# Substitutions in a minibinder against an anti-sigma factor antagonist

The target is an anti-sigma factor antagonist.

Target sequence: MHVAQHGQVCLITVRGEMDYDDAEAFQAAWDAADRAALPTTAVDLTQVTFGDSMLLGALLNARRRHEADGRDLILVGPLQPAVTRLLAVTGMHDYFTIADTGPAPIS

Starting binder sequence: PSEEEVRELERVREEVGERMVRKWGKELGERIISAADRALLRSKSVAEAIRKVRESVSDPDIREDMIEIVRAFGAVYRYIGGEAFFPLTDN

Predicted structure:
């Protein structure tokens, strides 16, 4: 799990399966994003292969904190099937701003 | 989802979390929740998730707690996301 600054964006990159065993590492990443206090936090979920309600709970808490601070929270996709299913079964897909990396521009 | 639906999800997660940590301690309690949630999220129905728990968990106290968690999380997922998306049964 990595945290980096790219201009005015704090980028959190997560890989693999996210469950309750990963909660402390994830919380540390969110705390680092809050300390950076950049106007946008992006969470790159493209390499996440599974997430449970701990992932969802962390995202909900982060959304609340960003709203309180006037900061933007963006989830970076495309999301893998298991993460898409987590958001779908919990009705949360439209609750977050999701930005896909998408195809490269054609020159 | 509505604010009411988000609060209900958070309430259920908090209630389950507190019960499992109190009964099993932080480390094992969190593993039990994660295992139950994983069984549910990787299943096509609540019934399938319960069958997975019954078939794979030998400790009867942990097994019953995991089944309770599957039912509780399943109910809230169906409440928020809709029953058609996550049926109770395989049929």
């Amino acid at each position: 799990m990595h945290v980096a600054q790219h201009g005015q964006v704090c980028l959190i990159t997560v890989r693999g399966e996210m469950d309750y065993d990963d909660a402390e590492a994830f919380q540390a990443a969110w705390d680092a994003a809050d300390r950076a206090a950049l106007p946008t936090t992006a969470v790159d979920l493209t390499q996440v292969t599974f997430g449970d309600s701990m992932l969802l709970g962390a995202l909900l808490n982060a959304r609340r904190r960003h709203e309180a601070d006037g900061r933007d929270l963006i989830l970076v996709g495309p999301l893998q099937p298991a993460v898409t299913r987590l958001l779908a079964v919990t009705g949360m897909h439209d609750y977050f701003t999701i930005a896909d990396t998408g195809p490269a521009p054609i020159s | 989802p509505s604010e009411e639906e988000v609060r209900e999800l958070e309430r259920v997660r908090e209630e389950v979390g507190e019960r499992m940590v109190r009964k099993w301690g932080k480390e094992l309690g969190e593993r039990i929740i994660s295992a139950a949630d994983r069984a549910l999220l990787r299943s096509k129905s609540v019934a399938e998730a319960i069958r997975k728990v019954r078939e794979s968990v030998s400790d009867p106290d942990i097994r019953e707690d995991m089944i309770e968690i599957v039912r509780a999380f399943g109910a809230v997922y169906r409440y928020i996301g809709g029953e058609a998306f996550f049926p109770l049964t395989d049929n």

All structures and binding effects here are computed rather than measured, and they could be mistaken.

## V to F at position 6

Is the variant with V to F at binder position 6 predicted to bind more strongly or more weakly than the starting design? More weakly.

The binder's V6, in helix 1, rests against the target's L60, M92 and Y95. Phenylalanine is also hydrophobic but considerably larger, and it may not fit among them. The variant has no reliable modelled placement to confirm this. The starting design remains the running best.

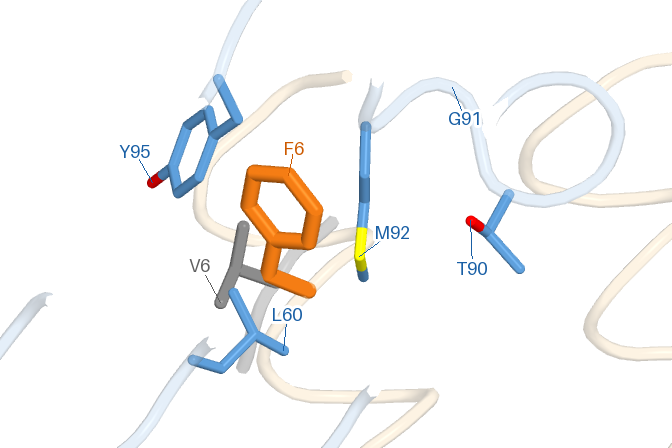
V to F at position 6, with the old side chain in gray, the new one in orange and target residues including L60, M92 and Y95 in blue. Throughout, dashed lines are the polar contacts of just the one model drawn; the description keeps to bonds found in a majority of the models.

## E to K at position 10

If you try E to K at position 10, what would you anticipate for binding? A large predicted decline.

The binder's E10, also in helix 1, forms a salt bridge with the target's R64. With lysine, the arrangement of the complex becomes uncertain. Reversing the charge probably turns an attraction into a repulsion, and E10 stays.

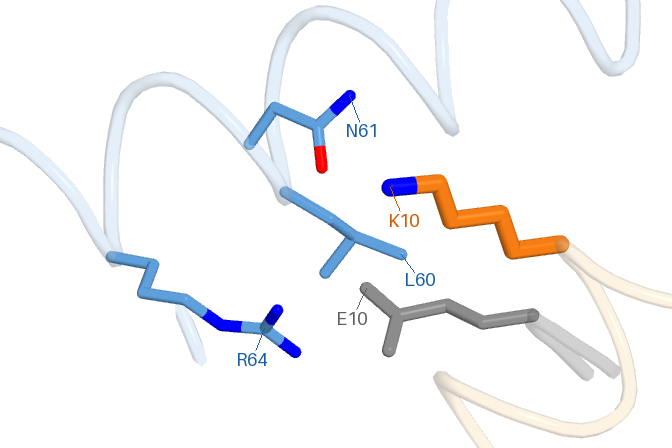
E to K at position 10, beside the target's L60, N61 and R64.

## R to M at position 38

Does predicted binding rise after R to M at position 38? No, it falls sharply.

From helix 2, the binder's R38 makes salt bridges with the target's E17 and D19 and lies against its F50. Methionine is long and flexible but has no charge to offer the acidic pair, which may be why this variant cannot be placed with confidence. R38 is retained.

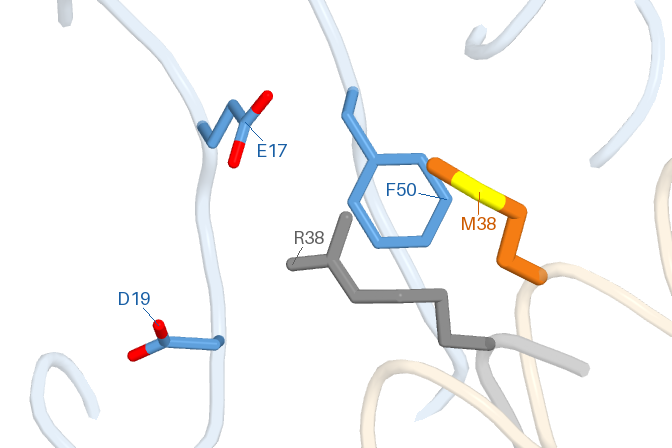
R to M at position 38, with the target's E17, D19 and F50.

## L to F at position 9

What is your verdict on L to F at position 9: tighter, looser or the same binding? Much tighter, according to the prediction.

In helix 1, the binder's L9 contacts only the target's L56. Phenylalanine keeps that contact and also reaches S53 and L60, so its broad ring seems to cover this target helix more fully.

Nearby hydrogen bonds shift too. The binder's R13 gains one to the target's Y20 and loses one to S53, while the binder's S34 exchanges the target's D52 for the backbone of Y20. This variant becomes the running best.

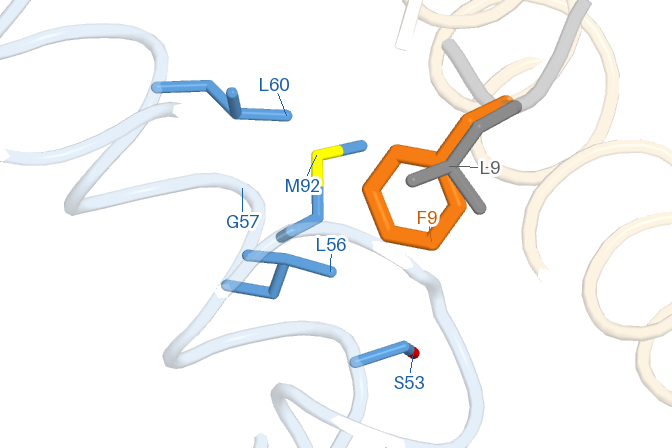
L to F at position 9, near the target's S53, L56 and L60.

## L to E at position 41

Can you order the variant with L to E at position 41 without worrying about losing binding? No, binding is expected to drop steeply.

The binder's L41, in helix 2, nestles against the target's F50, D52 and L86, and makes a backbone hydrogen bond with its R85. The variant yields no trustworthy structure of the complex, but a negative charge between hydrophobic residues and an aspartate is probably costly. Leucine stays.

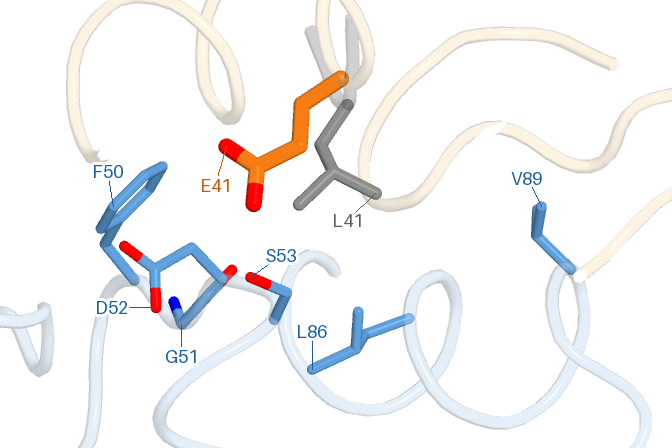
L to E at position 41, among the target's F50, D52 and L86.

## F to W at position 9

True or false: compared with the running best, F to W at position 9 changes binding very little? False; predicted binding deteriorates.

Tryptophan touches the target's S53, L56 and L60, as phenylalanine does, and adds G57 and M92. However, the binder's V6 loses its contact with M92, and the hydrogen bonds of the binder's R13 and S34 rearrange. The larger ring may gain its reach at its neighbors' expense. F9 is kept.

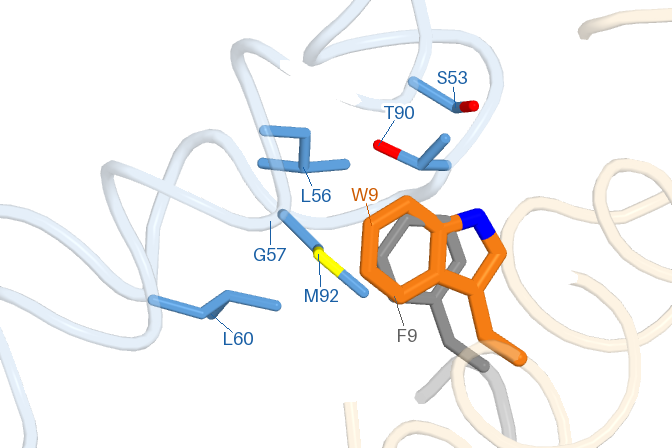
F to W at position 9, with the target's S53, L56, G57, L60 and M92.

## S to T at position 34

Does S to T at position 34 make a stronger or weaker binder than the running best? A weaker one, as modelled.

The binder's S34, in helix 2, sits against the target's D19 and hydrogen bonds to the backbone of Y20. Threonine only grazes the target's D19, Y20 and D52. It still has a hydroxyl, but its extra methyl group may prevent the same close approach. Serine remains.

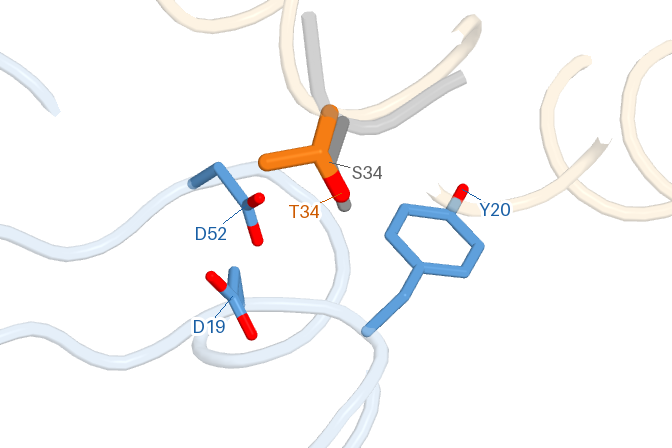
S to T at position 34, beside the target's D19, Y20 and D52.

## D to L at position 37

What would you expect for binding from D to L at position 37? A steep decline in the prediction.

The binder's D37, in helix 2, lies against the target's D52, an apparently awkward pairing of like charges. Yet it also hydrogen bonds to both the side chain and the backbone of the target's S53. A leucine side chain can make neither bond, and that loss probably outweighs any relief from repulsion, though the variant's placement is too uncertain to tell. D37 stays.

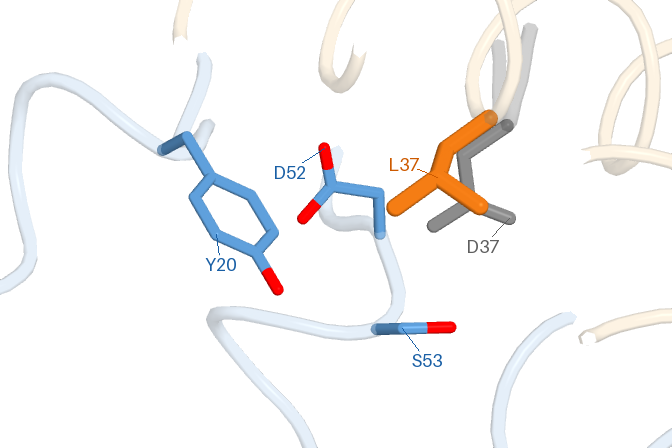
D to L at position 37, with the target's Y20, D52 and S53.

## F to L at position 86

Does computed binding rise after F to L at position 86? Yes, it rises.

This binder loop residue leans on the target's V89 both before and after the substitution, so the contacts do not explain the gain. The variant is now the running best, with leucine at 86 added to phenylalanine at 9.

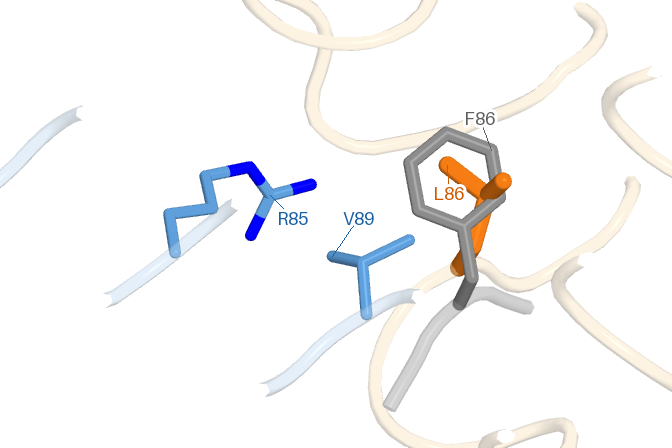
F to L at position 86, near the target's R85 and V89.

## S to N at position 34

Is binding tighter, looser or the same with S to N at position 34? It is predicted to be far looser.

In the running best, the binder's S34 touches the target's D19 and Y20 and hydrogen bonds to D52 and the Y20 backbone. Asparagine merely brushes these residues, although elsewhere the binder's I80 picks up the target's G91. As with threonine, being polar seems insufficient where serine's small size suits the space. S34 is kept.

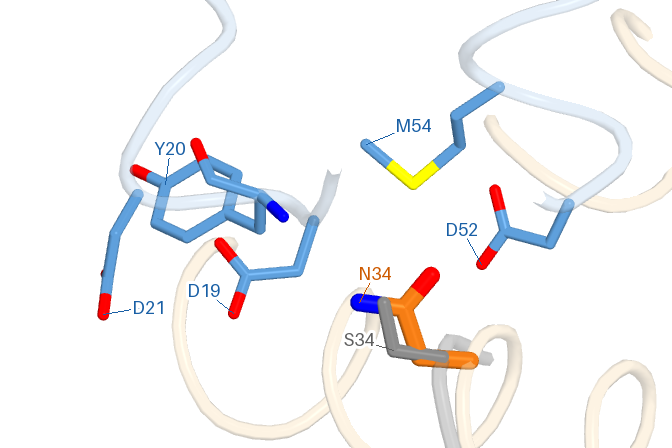
S to N at position 34, among target residues including D19, Y20 and D52.

## R to W at position 38

Could you order R to W at position 38 with no concern about losing binding? No, predicted binding drops a long way.

Tryptophan lies against the target's E17, F50 and D52, but arginine's salt bridges to E17 and D19 are gone. Together with the methionine variant, this suggests that packing cannot replace the positive charge here. The running best is unchanged.

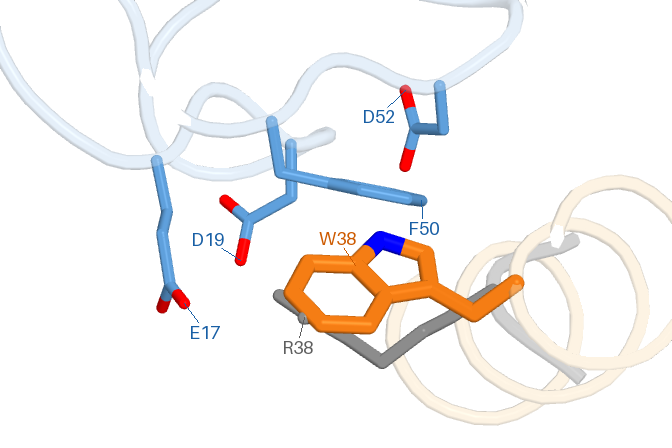
R to W at position 38, with the target's E17, D19, F50 and D52.

## F to L at position 85

True or false: F to L at position 85 makes very little difference to binding? False; modelled binding improves.

Either residue in this binder loop contacts the target's A88 and V89 and makes a backbone hydrogen bond with its R85. Leucine may settle more easily against those small hydrophobic side chains, but the unchanged contacts give no clear reason. The substitution joins the running best.

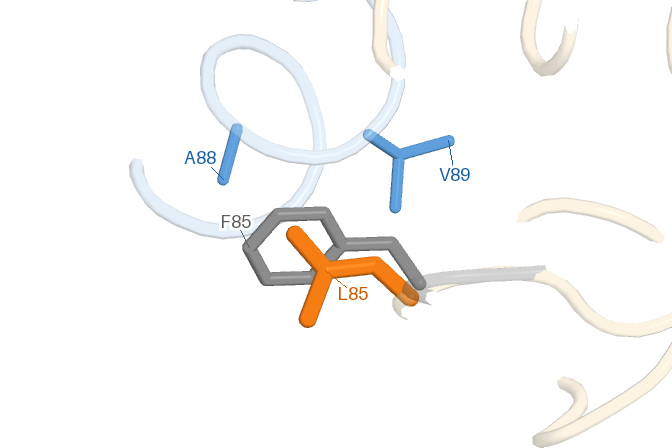
F to L at position 85, beside the target's A88 and V89.

## G to R at position 17

Is the variant with G to R at position 17 a stronger or weaker binder than the running best? Neither; the two are predicted to be about on par.

Position 17, in the binder's helix 1, has no lasting contact with the target as either glycine or arginine. That probably explains why such a big change in size and charge matters so little. Glycine stays.

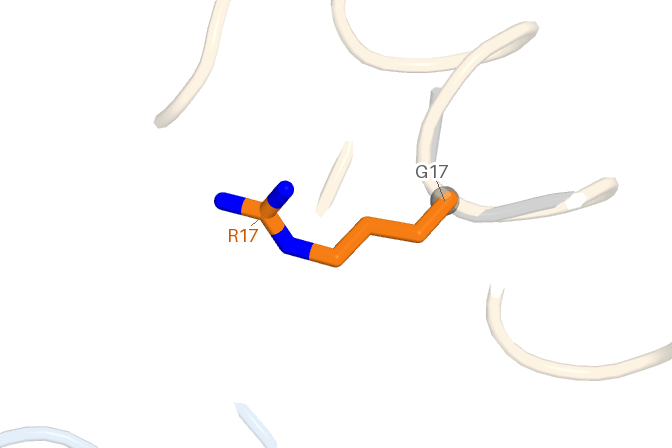
G to R at position 17, with no target residue close enough to be drawn.

## L to R at position 41

If you put L to R at position 41 into the binder, what outcome would you anticipate? A large decline in computed binding.

Leucine's packing against the target's F50, D52 and L86 gives way to a complex with no dependable arrangement. Arginine might seem a good partner for D52, but both charges fare badly here, suggesting that this site needs a hydrophobic side chain. L41 is retained.

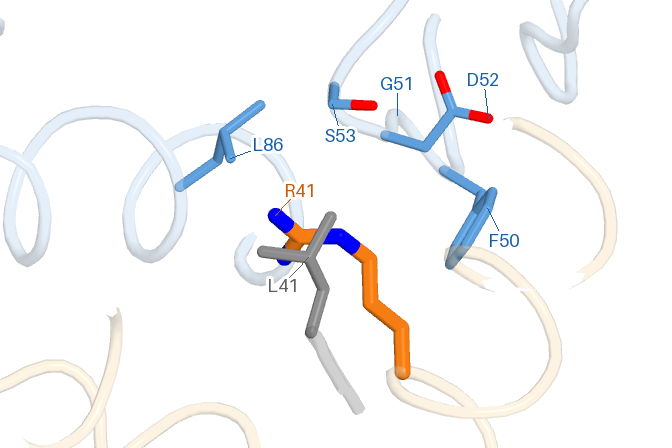
L to R at position 41, near the target's F50, D52 and L86.

## Y to Q at position 77

Does binding go up after Y to Q at position 77? No, it is predicted to fall heavily.

The binder's Y77, in helix 4, covers the target's V89 and T90 in the running best. Glutamine lacks the broad ring and probably cannot supply that packing, although its own contacts cannot be modelled reliably. Tyrosine stays.

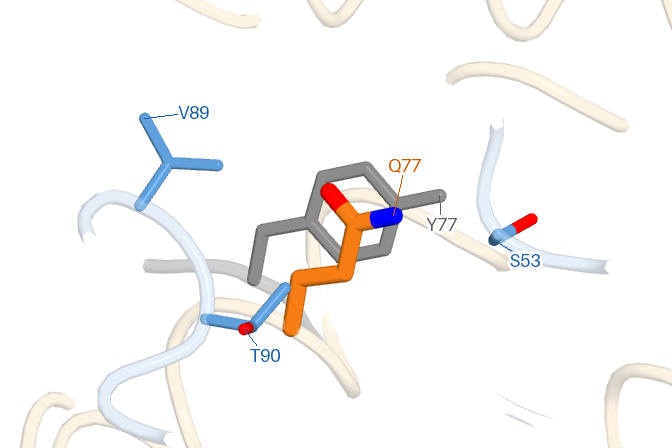
Y to Q at position 77, with the target's S53, V89 and T90.

## F to V at position 9

How would you call F to V at position 9: tighter, looser or the same? Much looser, by prediction.

Valine loses phenylalanine's contacts with the target's S53, L56 and L60 and touches only M92. The binder's E3 and E10 gain contacts, including a salt bridge from E3 to the target's R63, while its I80 leaves the target's T90. Valine appears too short for a space where tryptophan seems too large. F9 remains.

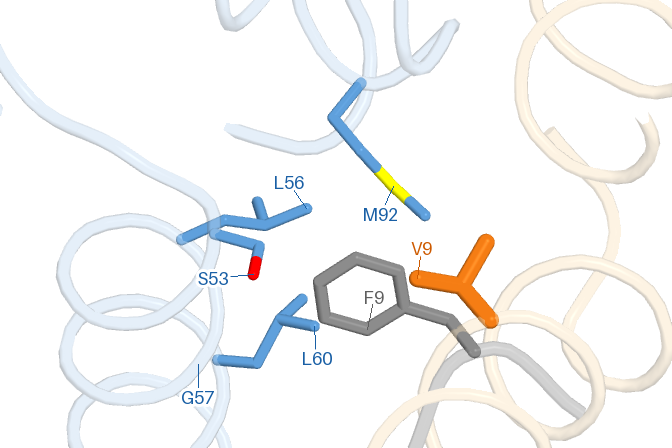
F to V at position 9, beside the target's S53, L56, L60 and M92.

## Y to K at position 79

Can you order Y to K at position 79 without fear of losing binding? Yes, binding is expected to hold steady.

Although position 79 lies close to Y77 in the binder's helix 4, neither tyrosine nor lysine there consistently touches the target. Near neighbors in a helix point in different directions, which likely accounts for the tolerance. The substitution is not carried forward.

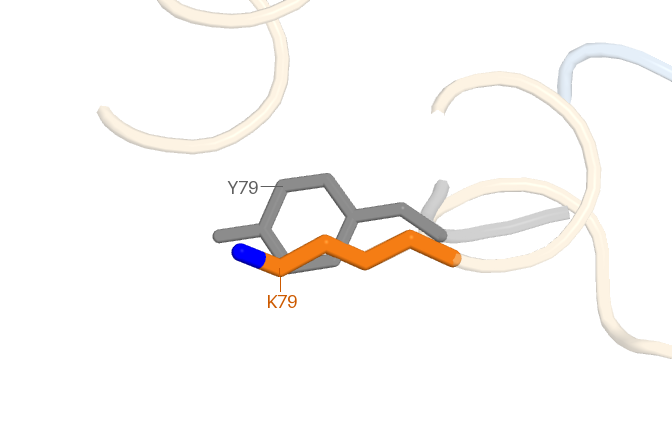
Y to K at position 79, with no target residue near enough to show.

## The best design

The best design in the series combines L to F at position 9, F to L at position 85 and F to L at position 86. Its predicted binding is far better than the starting design's, and its interface is modelled with confidence.

Final binder sequence: PSEEEVREFERVREEVGERMVRKWGKELGERIISAADRALLRSKSVAEAIRKVRESVSDPDIREDMIEIVRAFGAVYRYIGGEALLPLTDN

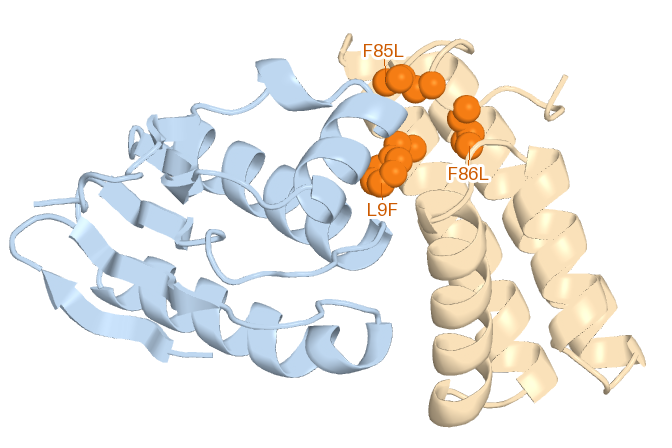
The whole final complex, with the target in pale blue, the binder in pale orange and the side chains that differ from the start as orange spheres.

## What this target wants from a binder

The predictions favor hydrophobic side chains sized to each patch. Against the target's L56 and L60, phenylalanine at binder position 9 outranks valine, leucine and tryptophan, while nearby position 6 prefers valine to phenylalanine. The target's F50 and L86 favor leucine at binder position 41. Along the target's A88 to T90, they favor tyrosine at binder position 77 and leucine over phenylalanine at 85 and 86.

Around these patches, the predictions favor specific polar partners: the binder's negative E10 for the target's R64, and the binder's positive R38 for the target's E17 and D19. They also favor the binder's small S34 and its D37, which hydrogen bond to the target's Y20, D52 and S53 between them.

The changes to avoid are reversing or removing those paired charges, putting a charge at 41, enlarging 34, making 37 hydrophobic and trading the ring at 77 for a polar amide. The substitutions at 17 and 79, which have no steady contact with the target, leave predicted binding about where it is.